Substitutions at the interface of a nanobody and a GFA family protein

The starting design was a nanobody of 118 residues, modelled against a patch of strands and loops on its target, a GFA family protein from Pseudomonadota. Nothing was measured: the structures were predicted, and every effect on binding was computed from the predicted interface. Residues are numbered sequentially along each chain, not by an antibody convention.

Target sequence: MKIRHAACNCGRLRLSTHAEPTRISICHCLACQQRTGSAFGIQARFAEADVQVEGQSTEYLRIAESGDAVRYGFCPICGSTLFYRLLGVPGTISVPVGGFADPDFPAPTVSIYEEHRHRWLVLPDGIQHEY

Starting nanobody: EVQLVESGGGLVQPGGSLRLSCAASDYDSDDYDDGWYRQAPGKGREFVAAITRDDRAGYADSVKGRFTISRDNSKNTVYLQMNSLRAEDTAVYYCAAFKRGTSSKDYWGQGTQVTVSS

Modelled complex:
């Protein structure tokens, strides 16, 4: 059974899981771009019971323009966002894939909010497109 | 320690309205975001609404346009105005306070029953 570890940049906030993600998405929304400082966010969703979080986090509640509520968990020292929860999707936790620091992490299967995708960005063939 | 007490539940007919209140004690509103959750018999706890300290509000899809969360920081009270109630809104409603900063702990009230039936 493979155990995956993710951590913030300084290592103080970390998590582990033995489960496979239930969903891996590329999100082009502007909030994900702002959160990551990148052209998009990639996150893996897990059942919350399968993820053990250690260390201290600062949490931030964001209300999306859709009215959806999201709680981010980020390191108070280095600022890396290691996880978040969609309050409308109970029992789950989402982990920005970069926290695993693993270039062999499984590829995303769905792309969302493509109206905000940077025009130069090319997506993998066969990816599911959702708005 | 923060304590939350809900009130305002009751029996109401479909299409009716109720206003829930959540009184907070030992609470500095600058340190918390607030929310409402509900739990129907045999189901898990479901997100209803949340409000940030700068008064931005978010809602579950099932209640958008019908429910309004608000708060009065001078009274340390959070409200949920529920309009156009439906039978599927029947549940125990819980107030929550989410501490900002390092926290693995959220605070919950004991719940107030809302029953929508004709």
């Amino acid at each position: 059974m493979k155990i995956r570890h993710a951590a913030c940049n300084c290592g103080r906030l970390r998590l582990s899981t033995h489960a496979e993600p239930t969903r891996i998405s590329i999100c082009h929304c502007l909030a994900c771009q702002q959160r990551t400082g990148s052209a998009f966010g990639i996150q893996a969703r897990f059942a919350e019971a399968d993820v053990q979080v250690e260390g201290q986090s600062t949490e931030y509640l964001r209300i999306a323009e859709s009215g959806d509520a999201v709680r981010y968990g980020f390191c108070p020292i280095c600022g890396s966002t290691l996880f978040y929860r969609l309050l409308g999707v109970p029992g789950t936790i989402s982990v920005p894939v970069g926290g695993f620091a693993d270039p062999d992490f499984p590829a995303p299967t769905v792309s969302i909010y493509e109206e905000h995708r940077h025009r130069w960005l090319v997506l993998p063939d066969g990816i599911q497109h959702e708005y | 320690e923060v304590q939350l007490v809900e009130s305002g539940g009751g029996l109401v007919q479909p299409g009716g309205s109720l206003r829930l209140s959540c009184a907070a004690s030992d609470y500095d509103s600058d340190d918390y975001d607030d929310g409402w959750y509900r739990q129907a018999p045999g189901k898990g706890r479901e997100f209803v609404a949340a409000i940030t300290r700068d008064d931005r509000a978010g809602y579950a899809d099932s209640v958008k346009g019908r429910f309004t969360i608000s708060r009065d920081n001078s009274k340390n009270t959070v409200y949920l105005q529920m309009n156009s109630l439906r039978a599927e809104d029947t549940a125990v409603y819980y107030c929550a306070a989410f501490k900002r900063g390092t926290s693995s702990k959220d605070y919950w009230g004991q719940g107030t029953q809302v029953t929508v039936s004709s």

The nanobody used its framework as well as its three binding loops, the CDRs. Asp33 of CDR1 lay against target Leu61, while in CDR2, Thr52 touched target Leu61 and Ile63, and Arg56 rested on Ile63. From the framework, Phe47 covered target Ala69, Leu87 and Gly88, and Tyr59 shared a backbone hydrogen bond with target Gly67. Binder Lys64 bonded to the backbone of target Ser66 and formed a salt bridge with target Asp68, which also lay near the like charge of binder Asp61. In CDR3, Phe98 leaned on target Arg71, Asp106 formed a salt bridge with that arginine, and Thr102 made a backbone hydrogen bond with target Ser57. Each step altered the best design so far, called the template, and was compared with it.

The first step, Lys99Arg in CDR3, raised predicted affinity. The lysine had no consistent partner, and the arginine only grazed target Glu59. Nearby, however, binder Gly101 gained a backbone hydrogen bond to target Thr58 and binder Ser104 settled against Glu59, while Phe47 lost touch with target Gly88. Since the charge was unchanged, the benefit may have come from a repositioning of the loop. This variant became the template.

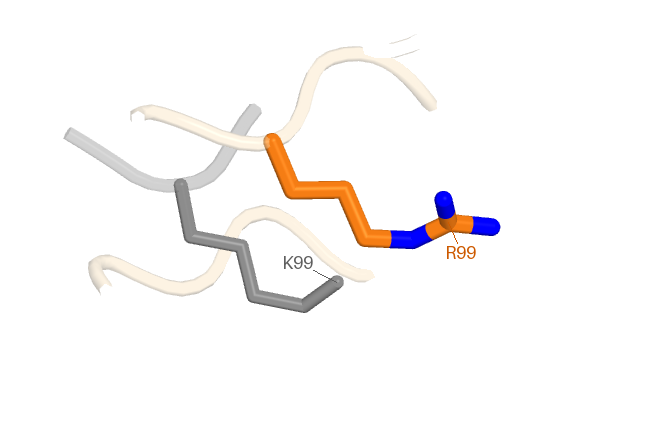
Lys99Arg, with the old side chain gray and the new one orange; target residues, blue in the close-ups, are here too distant to be drawn. The close-ups each come from a single predicted structure, whose polar contacts are dashed; a bond that most other predictions lack is treated as absent in the text.

Thr52Asn in CDR2 left predicted affinity about the same. Asparagine kept the contact with target Ile63 but not with Leu61, and the new contacts of binder Gly101 and Ser104 disappeared. One small polar residue could apparently stand in for another here, but the template kept its threonine.

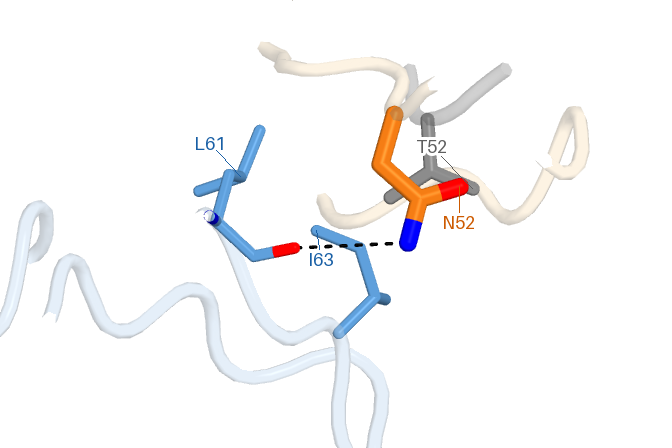
Thr52Asn beside target Leu61 and Ile63.

The combination Thr52Tyr/Arg56Tyr/Ala57Trp/Ser104Gln was predicted to be severely damaging. In the template, the three CDR2 residues had gathered around target Ile63, and Ser104 had lain against target Thr58 and Glu59, bonding to the backbone of the latter. The variant could not be placed reliably on the target. Three aromatic rings may have overcrowded CDR2, but no single substitution could be blamed.

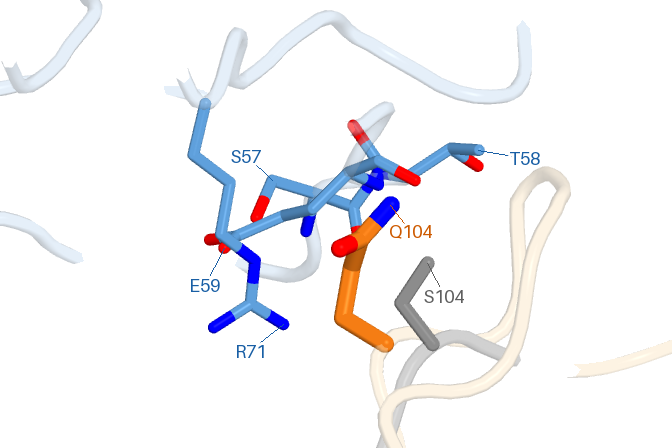
Ser104Gln with target Ser57, Thr58, Glu59 and Arg71, the variant laid onto the template's pose.

With Asp33Tyr in CDR1, the nanobody was far less likely to bind, by the model. The aspartate had rested on target Leu61, whereas the variant had no dependable binding position. An aromatic ring might seem a better neighbor for leucine, but it also added bulk and removed a charge, and either could have mattered.

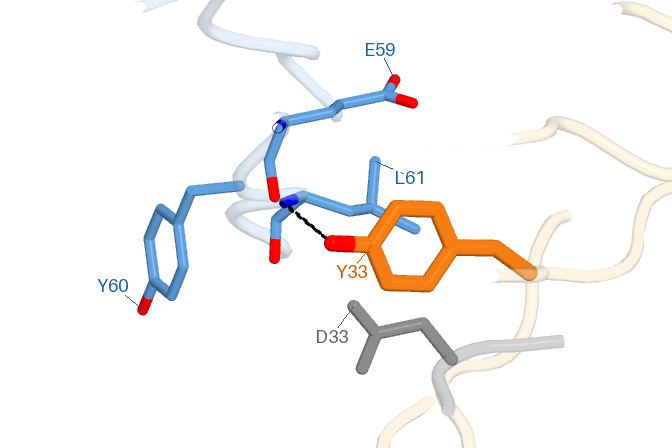
Asp33Tyr near target Glu59, Tyr60 and Leu61.

The next step, Asp33Asn/Thr52Gln/Arg56Leu/Ser103Gly, made predicted affinity fall steeply. The first three positions had covered target Leu61 and Ile63, while Ser103 had only brushed target Gln56. The new complex was too uncertain for its contacts to be read. Asparagine preserves the shape of aspartate without its charge, but the accompanying substitutions prevented a clean test of that difference.

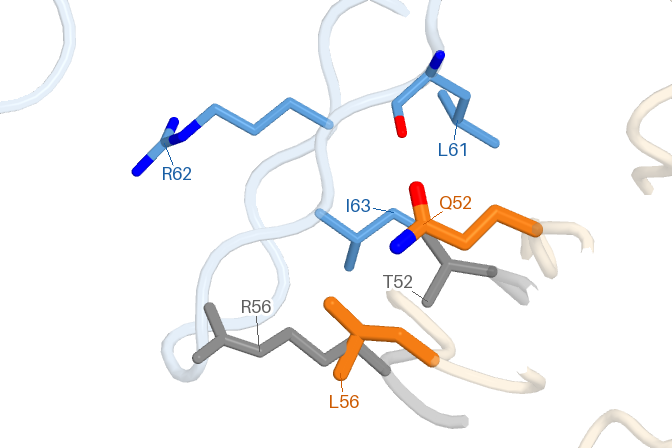
Thr52Gln and Arg56Leu with target Leu61, Arg62 and Ile63.

Thr102Ser in CDR3 was predicted to be tolerated, with no clear gain. In the template, Thr102 made a backbone hydrogen bond to target Gln56; the serine made one to target Thr58 instead. The methyl group of threonine thus seemed dispensable, as might be expected of a contact involving the main chain. The template was unchanged.

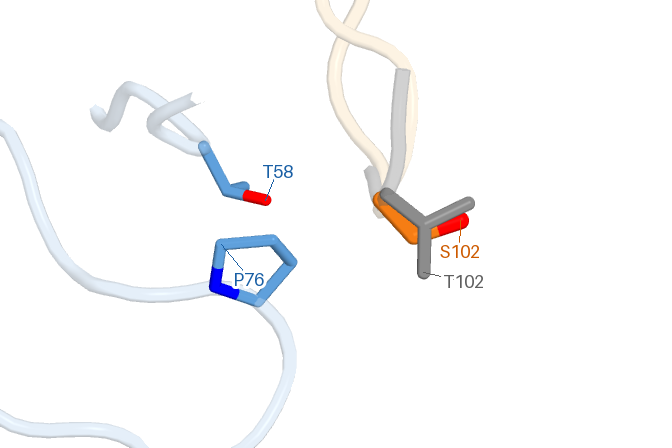
Thr102Ser near target Thr58 and Pro76.

At the same position, Thr102Trp was expected to hurt binding. Where threonine and serine had each allowed a backbone hydrogen bond, tryptophan left the model unsure how the proteins met. This part of the loop probably accommodated a small residue more readily than a large ring system.

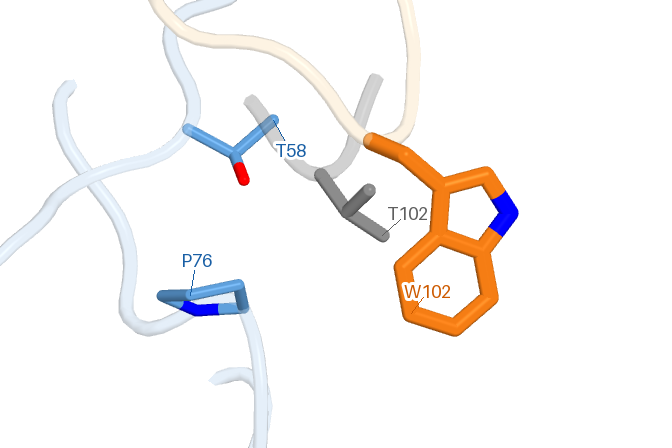
Thr102Trp near target Thr58 and Pro76.

Gly58Ala in CDR2 was predicted to diminish binding greatly. The glycine had made only glancing contact with target Ile63 and Gly67, yet adding a methyl group left no trustworthy complex. Its neighbor Tyr59 bonded to the target backbone, so there may have been no room for a side chain. Alternatively, the chain may have needed a conformation that glycine adopts most easily.

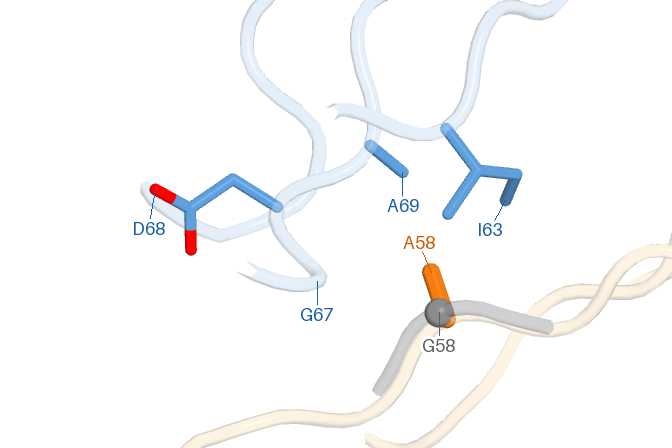
Gly58Ala with target Ile63, Gly67, Asp68 and Ala69.

Ser104Phe in CDR3 lowered predicted affinity. Serine had fitted against target Thr58 and Glu59 and hydrogen bonded to the Glu59 backbone; with phenylalanine, the placement of the nanobody became doubtful. A bulky hydrophobic ring presumably suited this polar stretch of strand poorly.

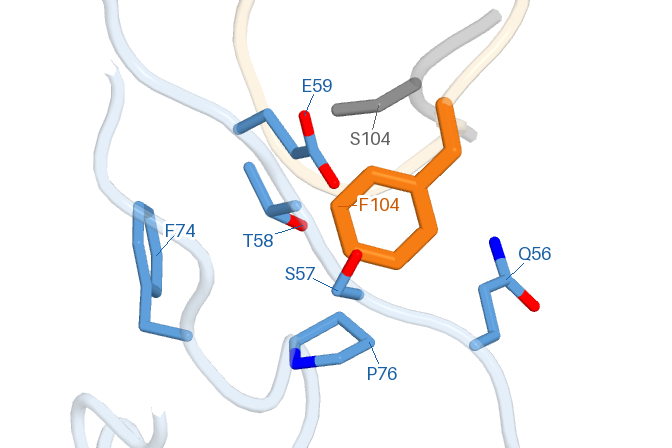
Ser104Phe laid onto the template's pose, with target Gln56 to Glu59, Phe74 and Pro76.

Ser104Asp was predicted to boost binding. The aspartate gave up the serine's contacts and merely skimmed target Gln56, and binder Gly101 lost its bond to target Thr58. In exchange, binder Arg99 gained a hydrogen bond to target Ser57 and lay against target Glu59, forming a salt bridge. One reading is that the new negative charge moved position 104 away from Glu59 and let the arginine in. A substitution can therefore matter through the contacts of another residue. The template now carried Lys99Arg/Ser104Asp.

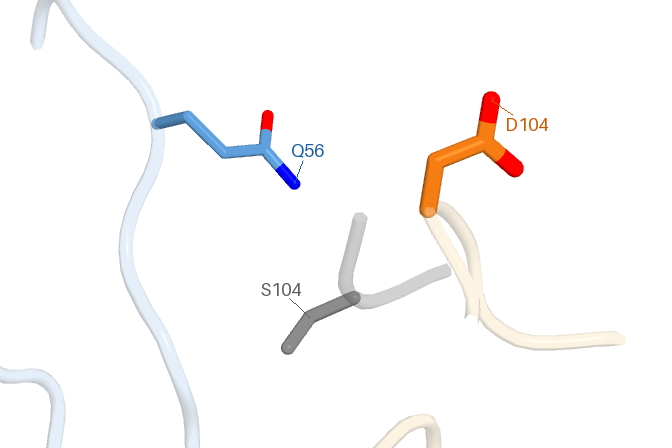
Ser104Asp near target Gln56, the earlier nanobody laid onto the variant's pose.

With Thr52Asn/Arg56Gln/Ala57Gly/Thr102Ser, predicted affinity rose. The contacts did not explain why. Like the residues they replaced, Asn52 touched target Leu61 and Ile63, Gln56 rested on Ile63, Gly57 scarcely reached it, and Ser102 had no lasting partner. Thr52Asn and Thr102Ser had each been neutral alone, which might point to the charge removed at 56 or the flexibility added at 57. Those tests had used an earlier template, however, so the credit belonged to the group. All four substitutions were carried forward.

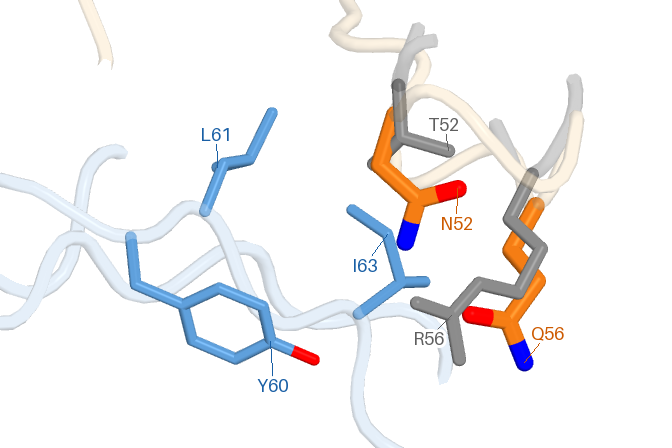
Thr52Asn and Arg56Gln with target Tyr60, Leu61 and Ile63.

Asp106Asn in CDR3 was predicted to be damaging. The aspartate had formed a salt bridge with target Arg71, whereas the neutral amide found no regular contact. Binder Phe98 also parted from target Leu87, Arg99 lost its bond to the backbone of target Ser57, and Asn52 traded its contact with target Ile63 for a bond to the Leu61 backbone. Because aspartate and asparagine are almost equal in size, the missing charge was the likely cause. Asp106 was retained.

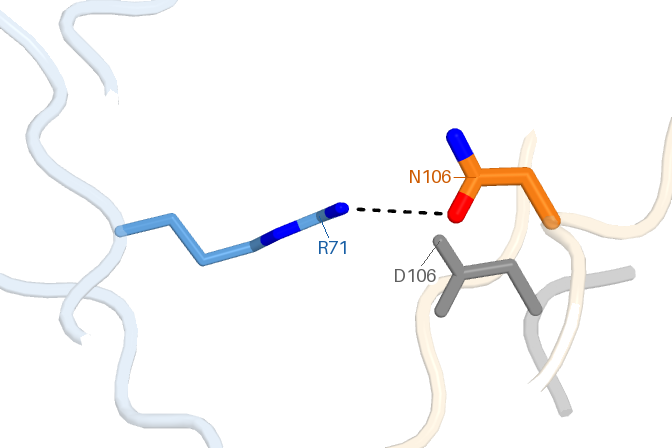
Asp106Asn beside target Arg71.

Phe98Tyr, also in CDR3, made binding less likely in the model. Either ring lay against target Arg71 and Leu87, so the differences appeared elsewhere. Binder Arg99 lost its hydrogen bonds to target Ser57 and its salt bridge with target Glu59, although Asn52 gained a bond to the backbone of target Leu61. The added hydroxyl may have shifted the loop enough to dislodge the adjacent arginine.

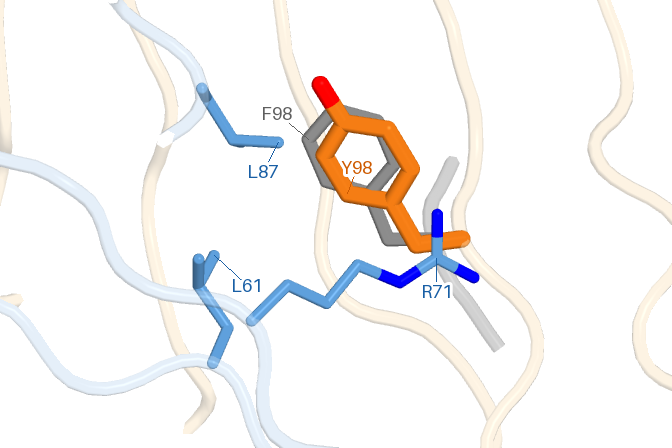
Phe98Tyr with target Leu61, Arg71 and Leu87.

Asp33Arg caused a large fall in predicted affinity. The aspartate had still been resting on target Leu61, but no convincing arrangement emerged for the variant. The substitution lengthened the side chain and reversed its charge, plausibly a poor match for an interface where binder Arg99 was already close to target Arg71.

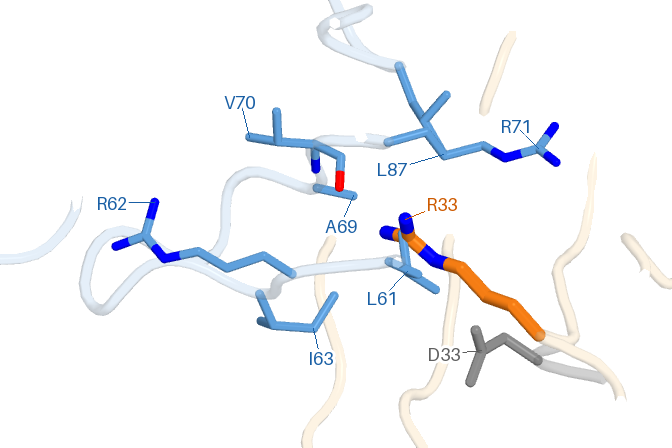
Asp33Arg laid onto the template's pose, with target residues including Leu61, Ile63, Arg71 and Leu87.

Asp33Gly was expected to hurt binding severely. Glycine hardly reached target Leu61, and binder Arg99 lost a hydrogen bond to target Ser57 along with the salt bridge to Glu59. A new bond from Asn52 to the Leu61 backbone did not compensate. Since removing the side chain was also costly, excess bulk could not be the whole explanation at this position.

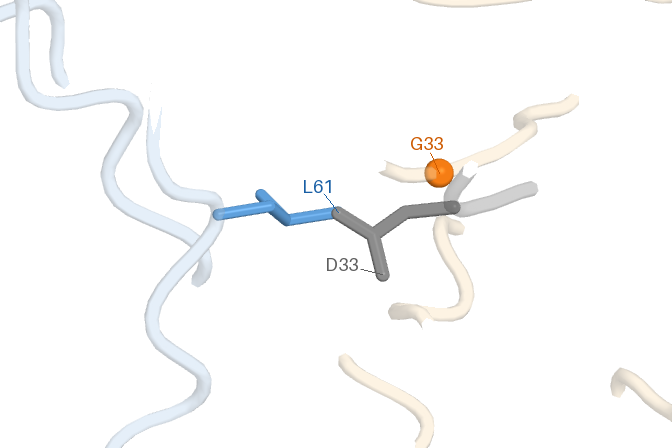
Asp33Gly beside target Leu61.

Asp33Ser, too, sharply diminished predicted binding. Serine preserved the contact with target Leu61, but binder Arg99 lost its hydrogen bonds to target Ser57, which instead paired its backbone with that of binder Ser102. A small polar residue touching the leucine was evidently not enough, which suggested a role for the carboxylate itself.

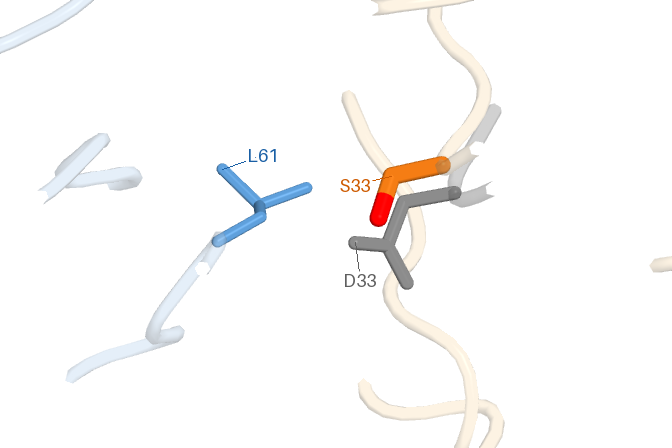
Asp33Ser beside target Leu61.

Asp33Trp was predicted to be highly damaging. The indole spread over target Glu59, Tyr60 and Leu61, and binder Ser102 gained hydrogen bonds to target Ser57. Yet Arg99 lost its own bonds to Ser57, and Phe98 lost contact with target Leu87. What every replacement of Asp33 shared was the removal of a negative charge. That charge may have offset the positive charges of binder Arg99 and target Arg71, although no salt bridge from Asp33 to the target was seen.

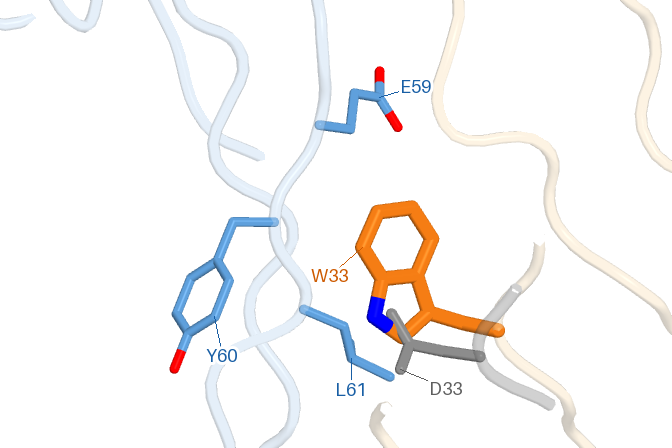
Asp33Trp with target Glu59, Tyr60 and Leu61.

Gly58Ala, repeated on the current template, again made predicted affinity fall steeply. As before, the glycine had lightly touched target Ile63 and Gly67, and the alanine variant could not be positioned with any certainty. Having glycine at the adjacent position 57 apparently did not relieve the constraint.

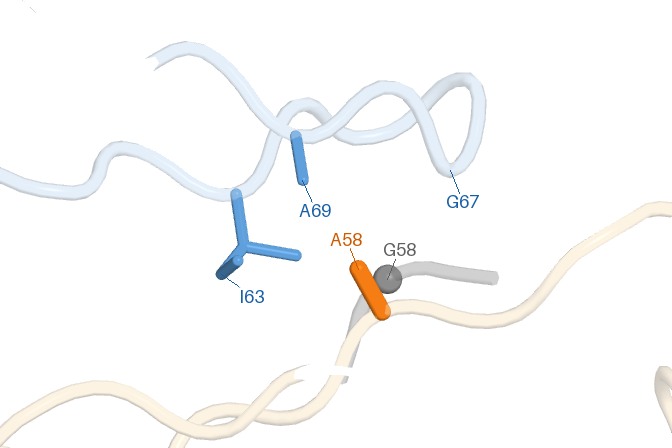
Gly58Ala with target Ile63, Gly67 and Ala69.

The best design was therefore Thr52Asn/Arg56Gln/Ala57Gly/Lys99Arg/Thr102Ser/Ser104Asp. By the model, it was far more likely to bind than the starting nanobody, though its interface was predicted with only moderate confidence.

Final sequence: EVQLVESGGGLVQPGGSLRLSCAASDYDSDDYDDGWYRQAPGKGREFVAAINRDDQGGYADSVKGRFTISRDNSKNTVYLQMNSLRAEDTAVYYCAAFRRGSSDKDYWGQGTQVTVSS

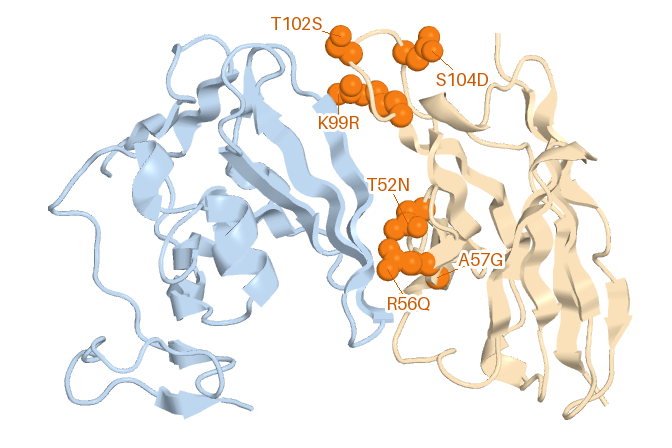
The final complex, with the target pale blue, the nanobody pale orange and the side chains that differ from the start as orange spheres.

Against this target, the predictions favored charged partners around a small hydrophobic patch. In CDR3, these were Arg99, reaching target Ser57 and Glu59, and Asp106, pairing with target Arg71. Phenylalanine was preferred to tyrosine at 98, against target Arg71 and Leu87, and aspartate at 104 seemed to help by making way for Arg99. Over target Leu61 and Ile63, the model favored aspartate at binder position 33 and glycine at 58, with Asn52, Gln56, Gly57 and the more distant Ser102 advantageous as a set. Binder Ala50 also touched Leu61, and framework Phe47, Tyr59 and Lys64 held the target's Ser66 to Ala69 segment, though none of these was varied. The predictions argued against replacing Asp33, neutralizing Asp106, adding even a methyl group at 58, or placing large aromatic residues at 102 or 104, and they gave no reward for extra contacts that came at the expense of those made by Arg99.